The target was a glyoxalase/fosfomycin resistance/dioxygenase domain-containing protein.

Target sequence: MDFSFIAGFGPIGTVDSTSHDFWAGALGIPFEEAAPRYFHTEEVAGARAFAIWPLDQAAEATFGTPEWPADRPVPQAWIEFDVASPEAVAPAVEELRAKGLEILVEAHEEPWGQTTSRLQSPEGLLVGVSHTPWMHEPG

Starting binder sequence: NSDAPIYLIIAKMVIFIKRVLRMGPESRRKLRPSVIKGLENAIPFLKEAAEKVKDPKIKKLIEKLIKEHGEALAKYRAAQ

Backbone model:
Amino acid sequence: MDFSFIAGFGPIGTVDSTSHDFWAGALGIPFEEAAPRYFHTEEVAGARAFAIWPLDQAAEATFGTPEWPADRPVPQAWIEFDVASPEAVAPAVEELRAKGLEILVEAHEEPWGQTTSRLQSPEGLLVGVSHTPWMHEPG
Amino acid sequence: NSDAPIYLIIAKMVIFIKRVLRMGPESRRKLRPSVIKGLENAIPFLKEAAEKVKDPKIKKLIEKLIKEHGEALAKYRAAQ
Repeated sequence: MDFSFIAGFGPIGTVDSTSHDFWAGALGIPFEEAAPRYFHTEEVAGARAFAIWPLDQAAEATFGTPEWPADRPVPQAWIEFDVASPEAVAPAVEELRAKGLEILVEAHEEPWGQTTSRLQSPEGLLVGVSHTPWMHEPG
Repeated sequence: NSDAPIYLIIAKMVIFIKRVLRMGPESRRKLRPSVIKGLENAIPFLKEAAEKVKDPKIKKLIEKLIKEHGEALAKYRAAQ
């Protein structure tokens, strides 16, 4: 599979203000609160987006419950890699599965138009393989 | 928390509409078909979320998003 860019990167944050106090307060990263406790910016180069994603919201997105499963490593960070097209996400997932990796979220189109899939890395990171149409230049 | 499934939808729709509103003229022309499709797809999900959400502060946020998406859609449909 060929990745076009890092679509998103950031910490899996605490449910209190501790993560925001560090990343926004101490480091000065210019976030906007895109949803309650989800802090997002596109003003820091290196990835298309940088965001603090609270653990309970990441668990909901991955497993459908706000509790991260006790038998899985708790992620400290998330990273999302975009492929060139929405139809390339499913083959990328099947390539990873053929290598013996566990897929946590199968390739699917989200209501907002992103195609997403998720797995965990050996380090415990929450990893996405995705396509985000508005981040790609046409043609 | 019965509103938790709505939070990711809200975050992604806020990010989407902000990017749409910040596009320069060249990107706006190149991405117009996908932006229109995204706006048309988003509005029904936002309306359904507004009907289901229990927290009135979150409901007001969703209603603002519906208005912003609808206004952007009208502008994109009117432009060439």

All structures and binding effects described here were model predictions, and experiments might show otherwise.

## Variant 1: V14->L and R22->Q

With V14->L and R22->Q, predicted affinity for the target was maintained. In the binder's first helix, V14 had rested against target A34, while R22 had no steady partner. The variant could not be placed reliably on the target, so its contacts were unknown. The starting design remained the template, the best design so far and the basis for the next variant.

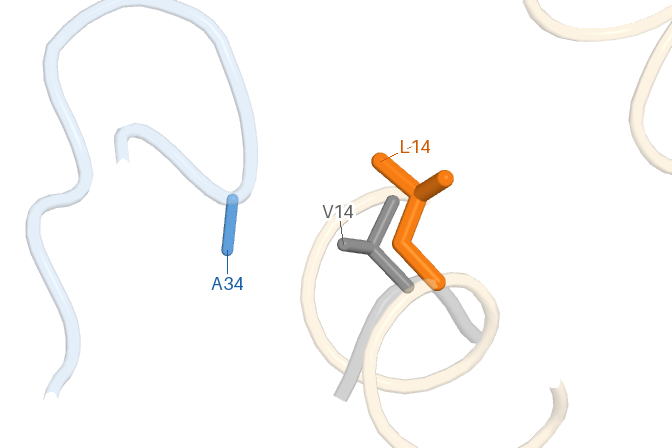
V14->L is shown near target A34, with the old side chain gray, the new one orange and the target residue blue. Each close-up shows one of several predicted models, with close polar atoms joined by dashes; the description keeps to bonds found in a majority of the models.

## Variant 2: I10->V and A11->Y

Together, I10->V and A11->Y pushed predicted binding downward. In helix 1, binder I10 had packed against target A35, and binder A11 against target A34 and Y38. Tyrosine may have been too bulky for the alanine's space, but the new arrangement was uncertain and neither substitution was tested alone. Both were discarded.

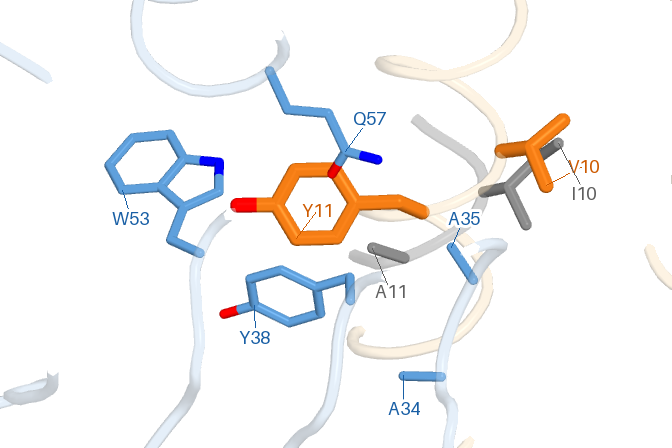
I10->V and A11->Y are shown with target A34, A35 and Y38.

## Variant 3: F45->Y

For this binder, F45->Y was predicted to be binding-neutral. F45, in helix 2, had lain against target P111. Tyrosine retained an aromatic ring that could plausibly do the same, although no dependable model of the complex confirmed it. The template kept F45.

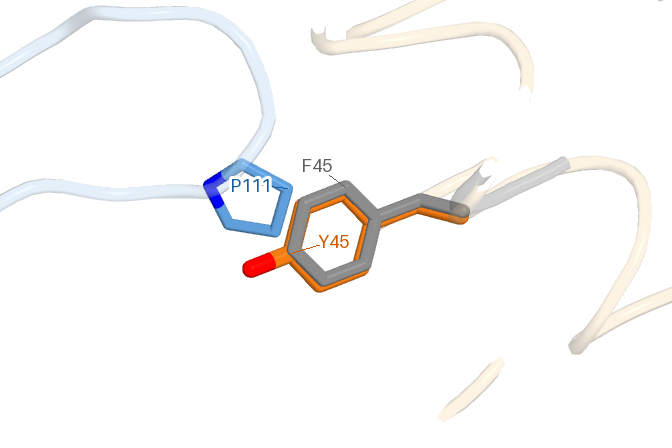
F45->Y is shown beside target P111.

## Variant 4: L31->F and F45->W

The predicted outcome for L31->F with F45->W was no change in affinity. Both helix 2 positions kept their partners, with residue 31 against target P138 and residue 45 against target P111. The larger side chains apparently added little to these nonpolar contacts, and neither was retained.

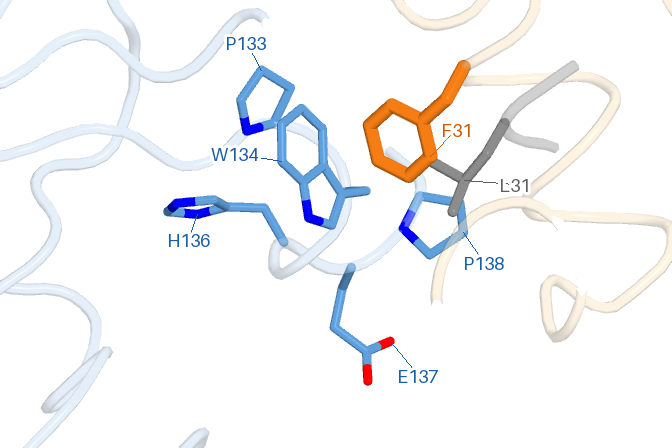
L31->F is shown with target P133, W134 and P138.

## Variant 5: R22->K

The R22->K variant's computed affinity stayed about level. Neither arginine nor lysine at this helix 1 position engaged the target consistently, and the exchange preserved the positive charge. The template was unchanged.

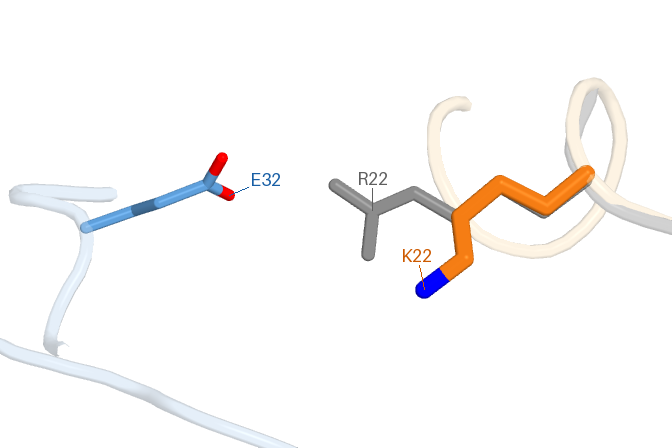
R22->K is shown with target E32.

## Variant 6: I9->P

I9->P drove predicted binding sharply upward. In helix 1, isoleucine had only grazed target W112, whereas proline packed against it. Contacts also appeared in helix 2, where binder S34 met target P133 and binder K37 formed a salt bridge with target E109.

Proline lacks a backbone amide hydrogen and usually disrupts helices, but it is better tolerated near their beginnings, and its ring sits well on aromatic faces. It may have improved both the local fit and the seating of the whole binder. This variant became the template.

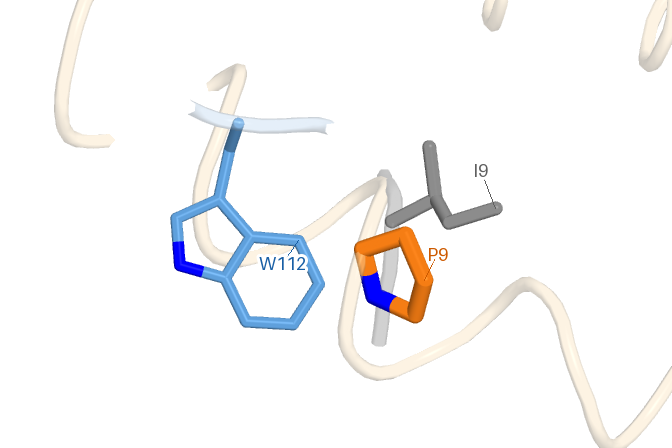
I9->P is shown beside target W112.

## Variant 7: K12->V and M13->R

In this binder, K12->V with M13->R severely hindered modelled binding. Both original helix 1 residues had leaned on target W112, and M13 also on target P111. No reliable placement emerged for the variant. A short, branched valine and a charged arginine could each have spoiled packing made by long, flexible chains, but their effects could not be separated. Neither was kept.

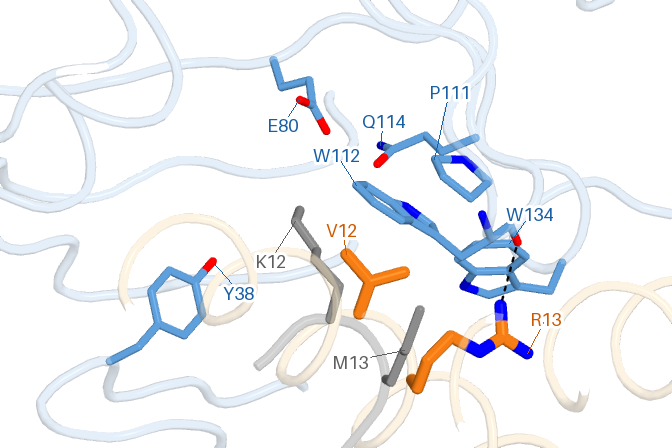
K12->V and M13->R are shown with target P111, W112 and their neighbors.

## Variant 8: K12->L and I15->Q

For K12->L with I15->Q, the prediction was a large loss of affinity. Along helix 1, K12 had contacted target W112, and I15 had covered target A34 and H40. Losing the lysine's reach or charge, or putting a polar amide at a packing position, might explain the loss, though the variant's contacts were unresolved. The pair was dropped.

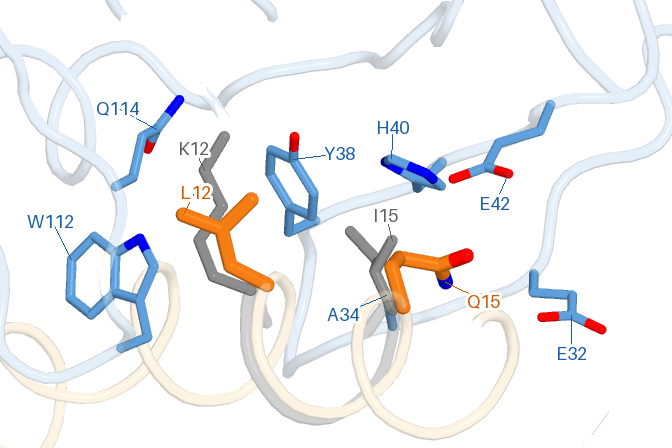
K12->L and I15->Q are shown with target A34, H40 and W112.

## Variant 9: P9->E

The P9->E variant's predicted affinity decreased greatly. Glutamate at this helix 1 position still lay against target W112, so contact alone did not explain proline's advantage. Since both isoleucine and glutamate fared much worse, the benefit probably came from proline's ring shape or its restraint of the backbone. P9 stayed in the template.

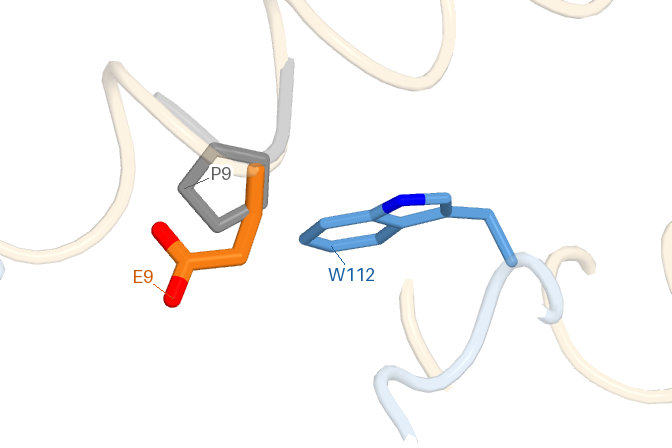
P9->E is shown next to target W112.

## Variant 10: K30->S

K30->S moved predicted binding in neither direction. Serine preserved the contact that this helix 2 lysine had made with target P138, suggesting that the contact needed neither length nor charge. The template kept K30.

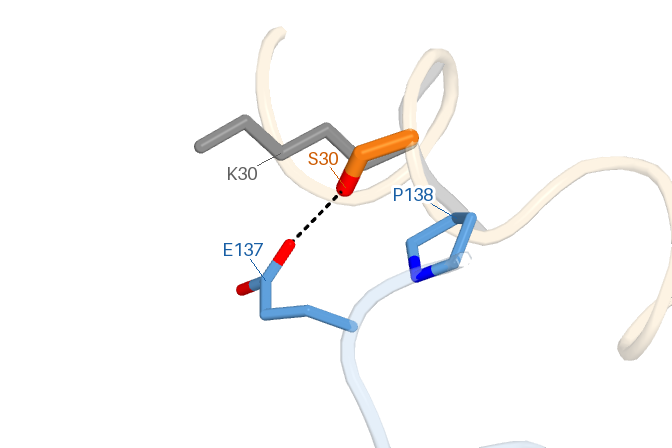
K30->S is shown with target E137 and P138.

## Variant 11: P5->A and K12->Y

For this binder, P5->A with K12->Y was predicted to hinder binding greatly. Early in helix 1, P5 had packed against target E60, which alanine scarcely reached. Binder Y12 kept the lysine's contact with target W112 and added a hydrogen bond to target E80, yet the pair still fared badly. This variant alone could not apportion the loss, and both substitutions were rejected.

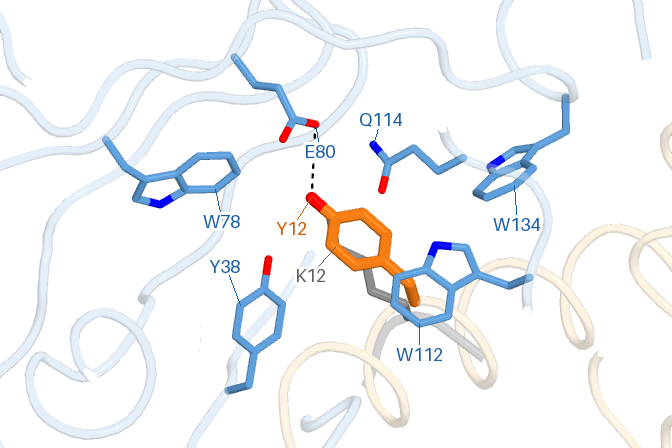
K12->Y is shown with target E80, W112 and surrounding residues.

## Variant 12: G38->A and A42->S

The computed outcome for G38->A with A42->S was a gain of affinity. In helix 2, G38 had brushed target W112, and alanine extended this light contact to target P111 and G113. Binder residue 42 only skimmed target P111 before and after. Elsewhere, binder K30 gained packing against target E137, and binder L31 against target P133.

Alanine favors a helix more than glycine does, so it may have steadied helix 2 beside the target loop, but neither substitution was tried alone. Both entered the template, joining P9.

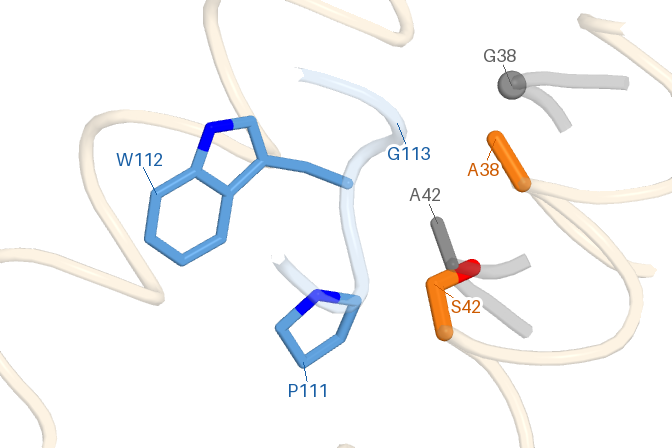
G38->A and A42->S are shown with target P111, W112 and G113.

## Variant 13: K12->Y

The K12->Y variant's modelled affinity fell steeply. Tyrosine in helix 1 packed against target W112 as lysine had. Binder S42 gained a hydrogen bond to the backbone of target P111, while binder L31 lost its contact with target P133. These modest shifts did not readily explain so large a drop, but they came with P5 intact, showing that K12->Y was damaging by itself. The template retained lysine.

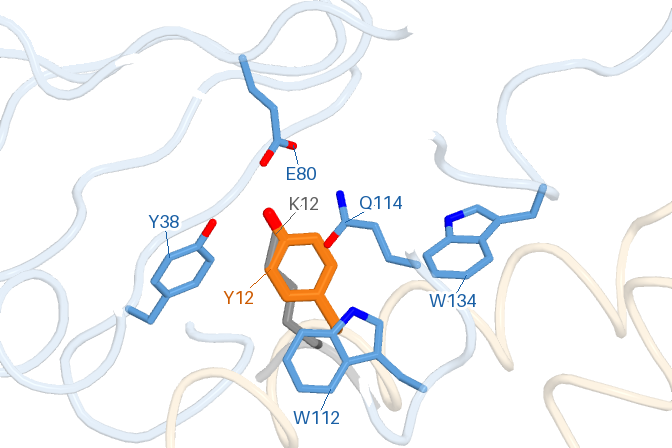
K12->Y is shown among target Y38, E80, W112 and W134.

## Variant 14: M13->L and S42->A

M13->L with S42->A pushed expected binding downward. In helix 1, methionine had spanned target P111 and W112, whereas leucine reached only W112. Restoring alanine in helix 2 left position 42 in faint contact with target P111, and binder L31 parted from target P133. Leucine's shorter reach was a plausible cause, although loss of the serine could also have mattered. Neither substitution was carried forward.

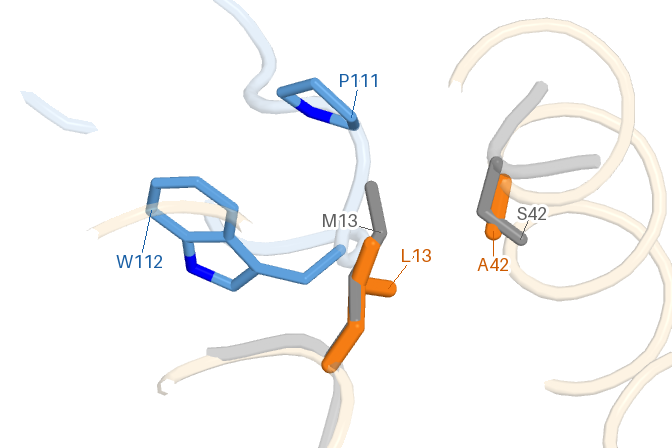
M13->L and S42->A are shown with target P111 and W112.

## Variant 15: L8->Y

For this binder, L8->Y helped predicted binding. Leucine in helix 1 had rested on target Y38 and W53. Tyrosine kept those contacts, extended to target Q57, A61 and W112, and formed a hydrogen bond with target R118. Binder F16 also gained contact with target W112, while binder Y7 lost its contact with target Q57.

The ring seemed to fill a partly aromatic pocket more completely, with its hydroxyl finding a polar partner. Y8 was added to the template.

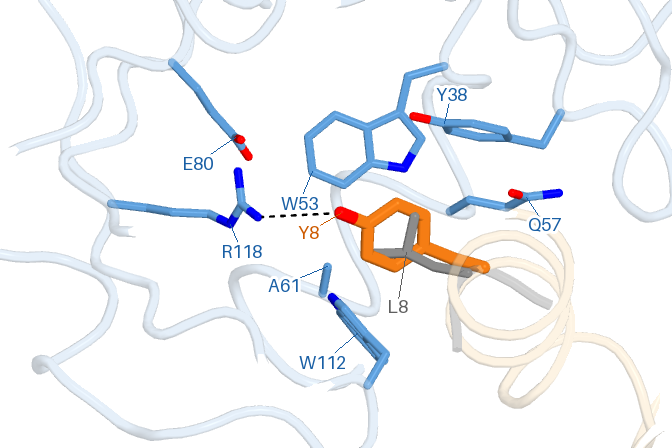
L8->Y is shown with target Y38, W53, Q57, A61, W112 and R118.

## Variant 16: Y8->K

The prediction for Y8->K was a large loss of affinity. Lysine at this helix 1 position still touched target Y38 and W53, but gave up the tyrosine's wider packing and its hydrogen bond, and brought a positive charge close to target R118. Among other shifts, binder F16, R19 and K30 lost packing against target W112, W134 and E137, respectively. New salt bridges from binder K8 and K12 to target E80 apparently could not offset the lost packing and likely repulsion. The template kept Y8.

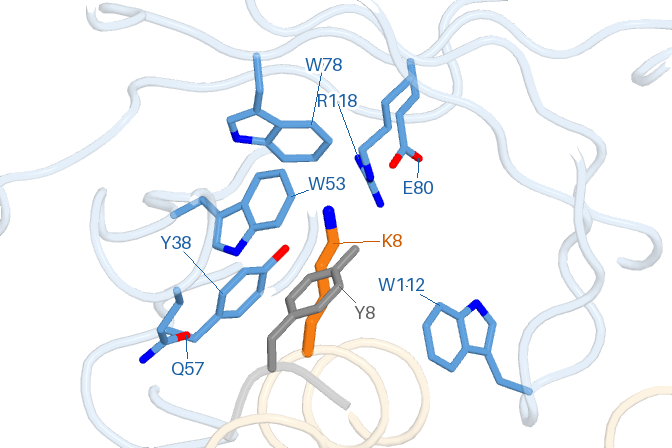
Y8->K is shown with target Y38, W53, E80 and R118.

## Variant 17: K12->Y

On the template containing Y8, the K12->Y variant's predicted affinity decreased. Where the helix 1 lysine had contacted target W112, tyrosine also packed against target Y38 and W134 and hydrogen-bonded to Y38. Binder M23 reached target W134, and binder S27 hydrogen-bonded to target E137. However, binder V14 left target A34, and binder K30 lost both its packing and its salt bridge with target E137.

Accommodating the ring may have shifted the rest of the interface, so that richer local contacts brought no net benefit. K12 was again retained.

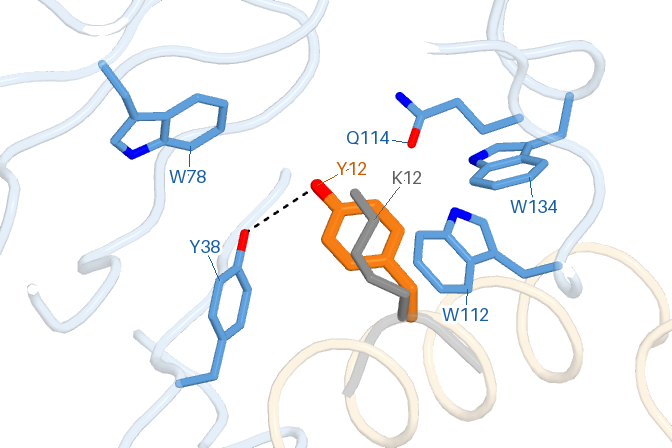
K12->Y is shown with target Y38, W112 and W134.

## Variant 18: L31->F

L31->F left computed binding essentially where it was. In helix 2, phenylalanine kept the leucine's contacts with target P133 and W134 but exchanged target E137 for H136. Binder I15, M23 and E26 gained packing against target Y38, W134 and P138, respectively, while binder K30 lost its packing and salt bridge with target E137. The gains and losses appeared to cancel, and L31 stayed.

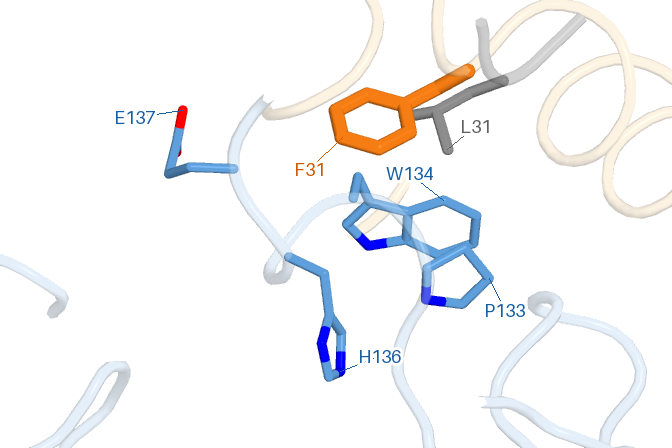
L31->F is shown with target P133, W134, H136 and E137.

## Variant 19: K37->R

In this binder, K37->R was binding-neutral in the predictions. Arginine preserved the salt bridge from helix 2 to target E109 and added packing against that residue, while the salt bridge between binder K30 and target E137 disappeared. Either positive side chain seemed adequate, and the template was left unchanged.

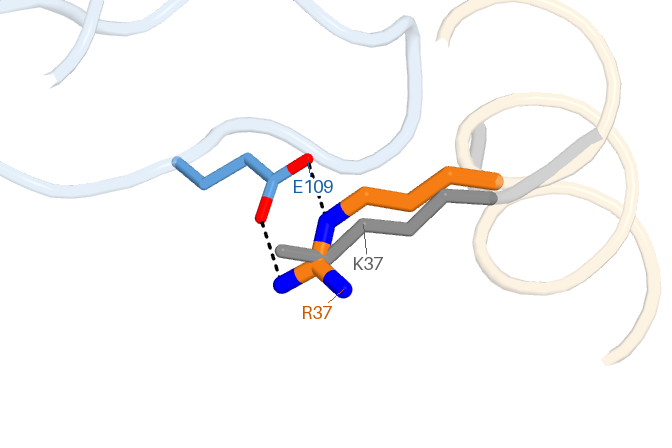
K37->R is shown beside target E109.

## The final design and what the target favored

The best design was variant 15, which carried L8->Y, I9->P, G38->A and A42->S. Its predicted binding was far better than that of the starting design, and its interface was modelled with confidence.

Final binder sequence: NSDAPIYYPIAKMVIFIKRVLRMGPESRRKLRPSVIKALENSIPFLKEAAEKVKDPKIKKLIEKLIKEHGEALAKYRAAQ

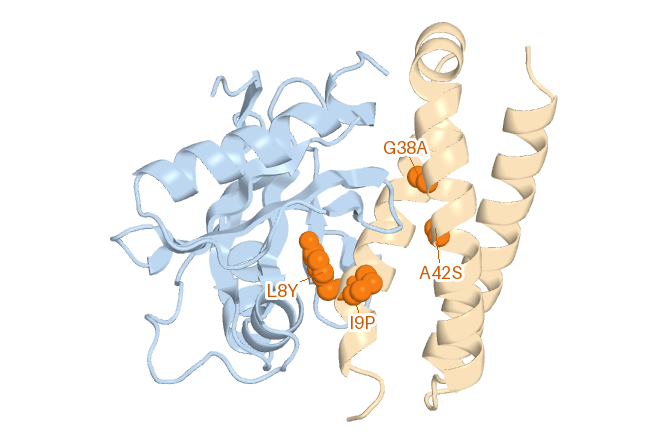
The final complex is shown with the target pale blue, the binder pale orange and the side chains that differ from the start as orange spheres.

The predictions favored an interface carried by helix 1, with binder Y8, P9, K12, M13 and F16 gathered around target W112. Position 8 did best with tyrosine, which combined broad packing with a hydrogen bond to target R118. Position 9 strongly favored proline, and every variant that replaced K12 fared worse. A small A11 and nonpolar I10, M13 and I15 also appeared preferable, although that evidence came only from paired substitutions. Farther along the helix, binder K18 and R19 supplied positive partners for target E32 and E42.

In helix 2, the predictions favored binder A38 and S42 together beside the target loop containing P111 and W112. Other positions there were more permissive, accepting leucine or phenylalanine at 31, lysine or arginine at 37, and each aromatic residue tried at 45.

The predictions disfavored lysine at binder position 8, near target R118, as well as glutamate at position 9 and tyrosine at position 12. New hydrogen bonds and salt bridges appeared in several variants that fared worse, so such bonds were not enough in themselves. The favored substitutions added contact around target W112 while largely preserving the rest of the interface.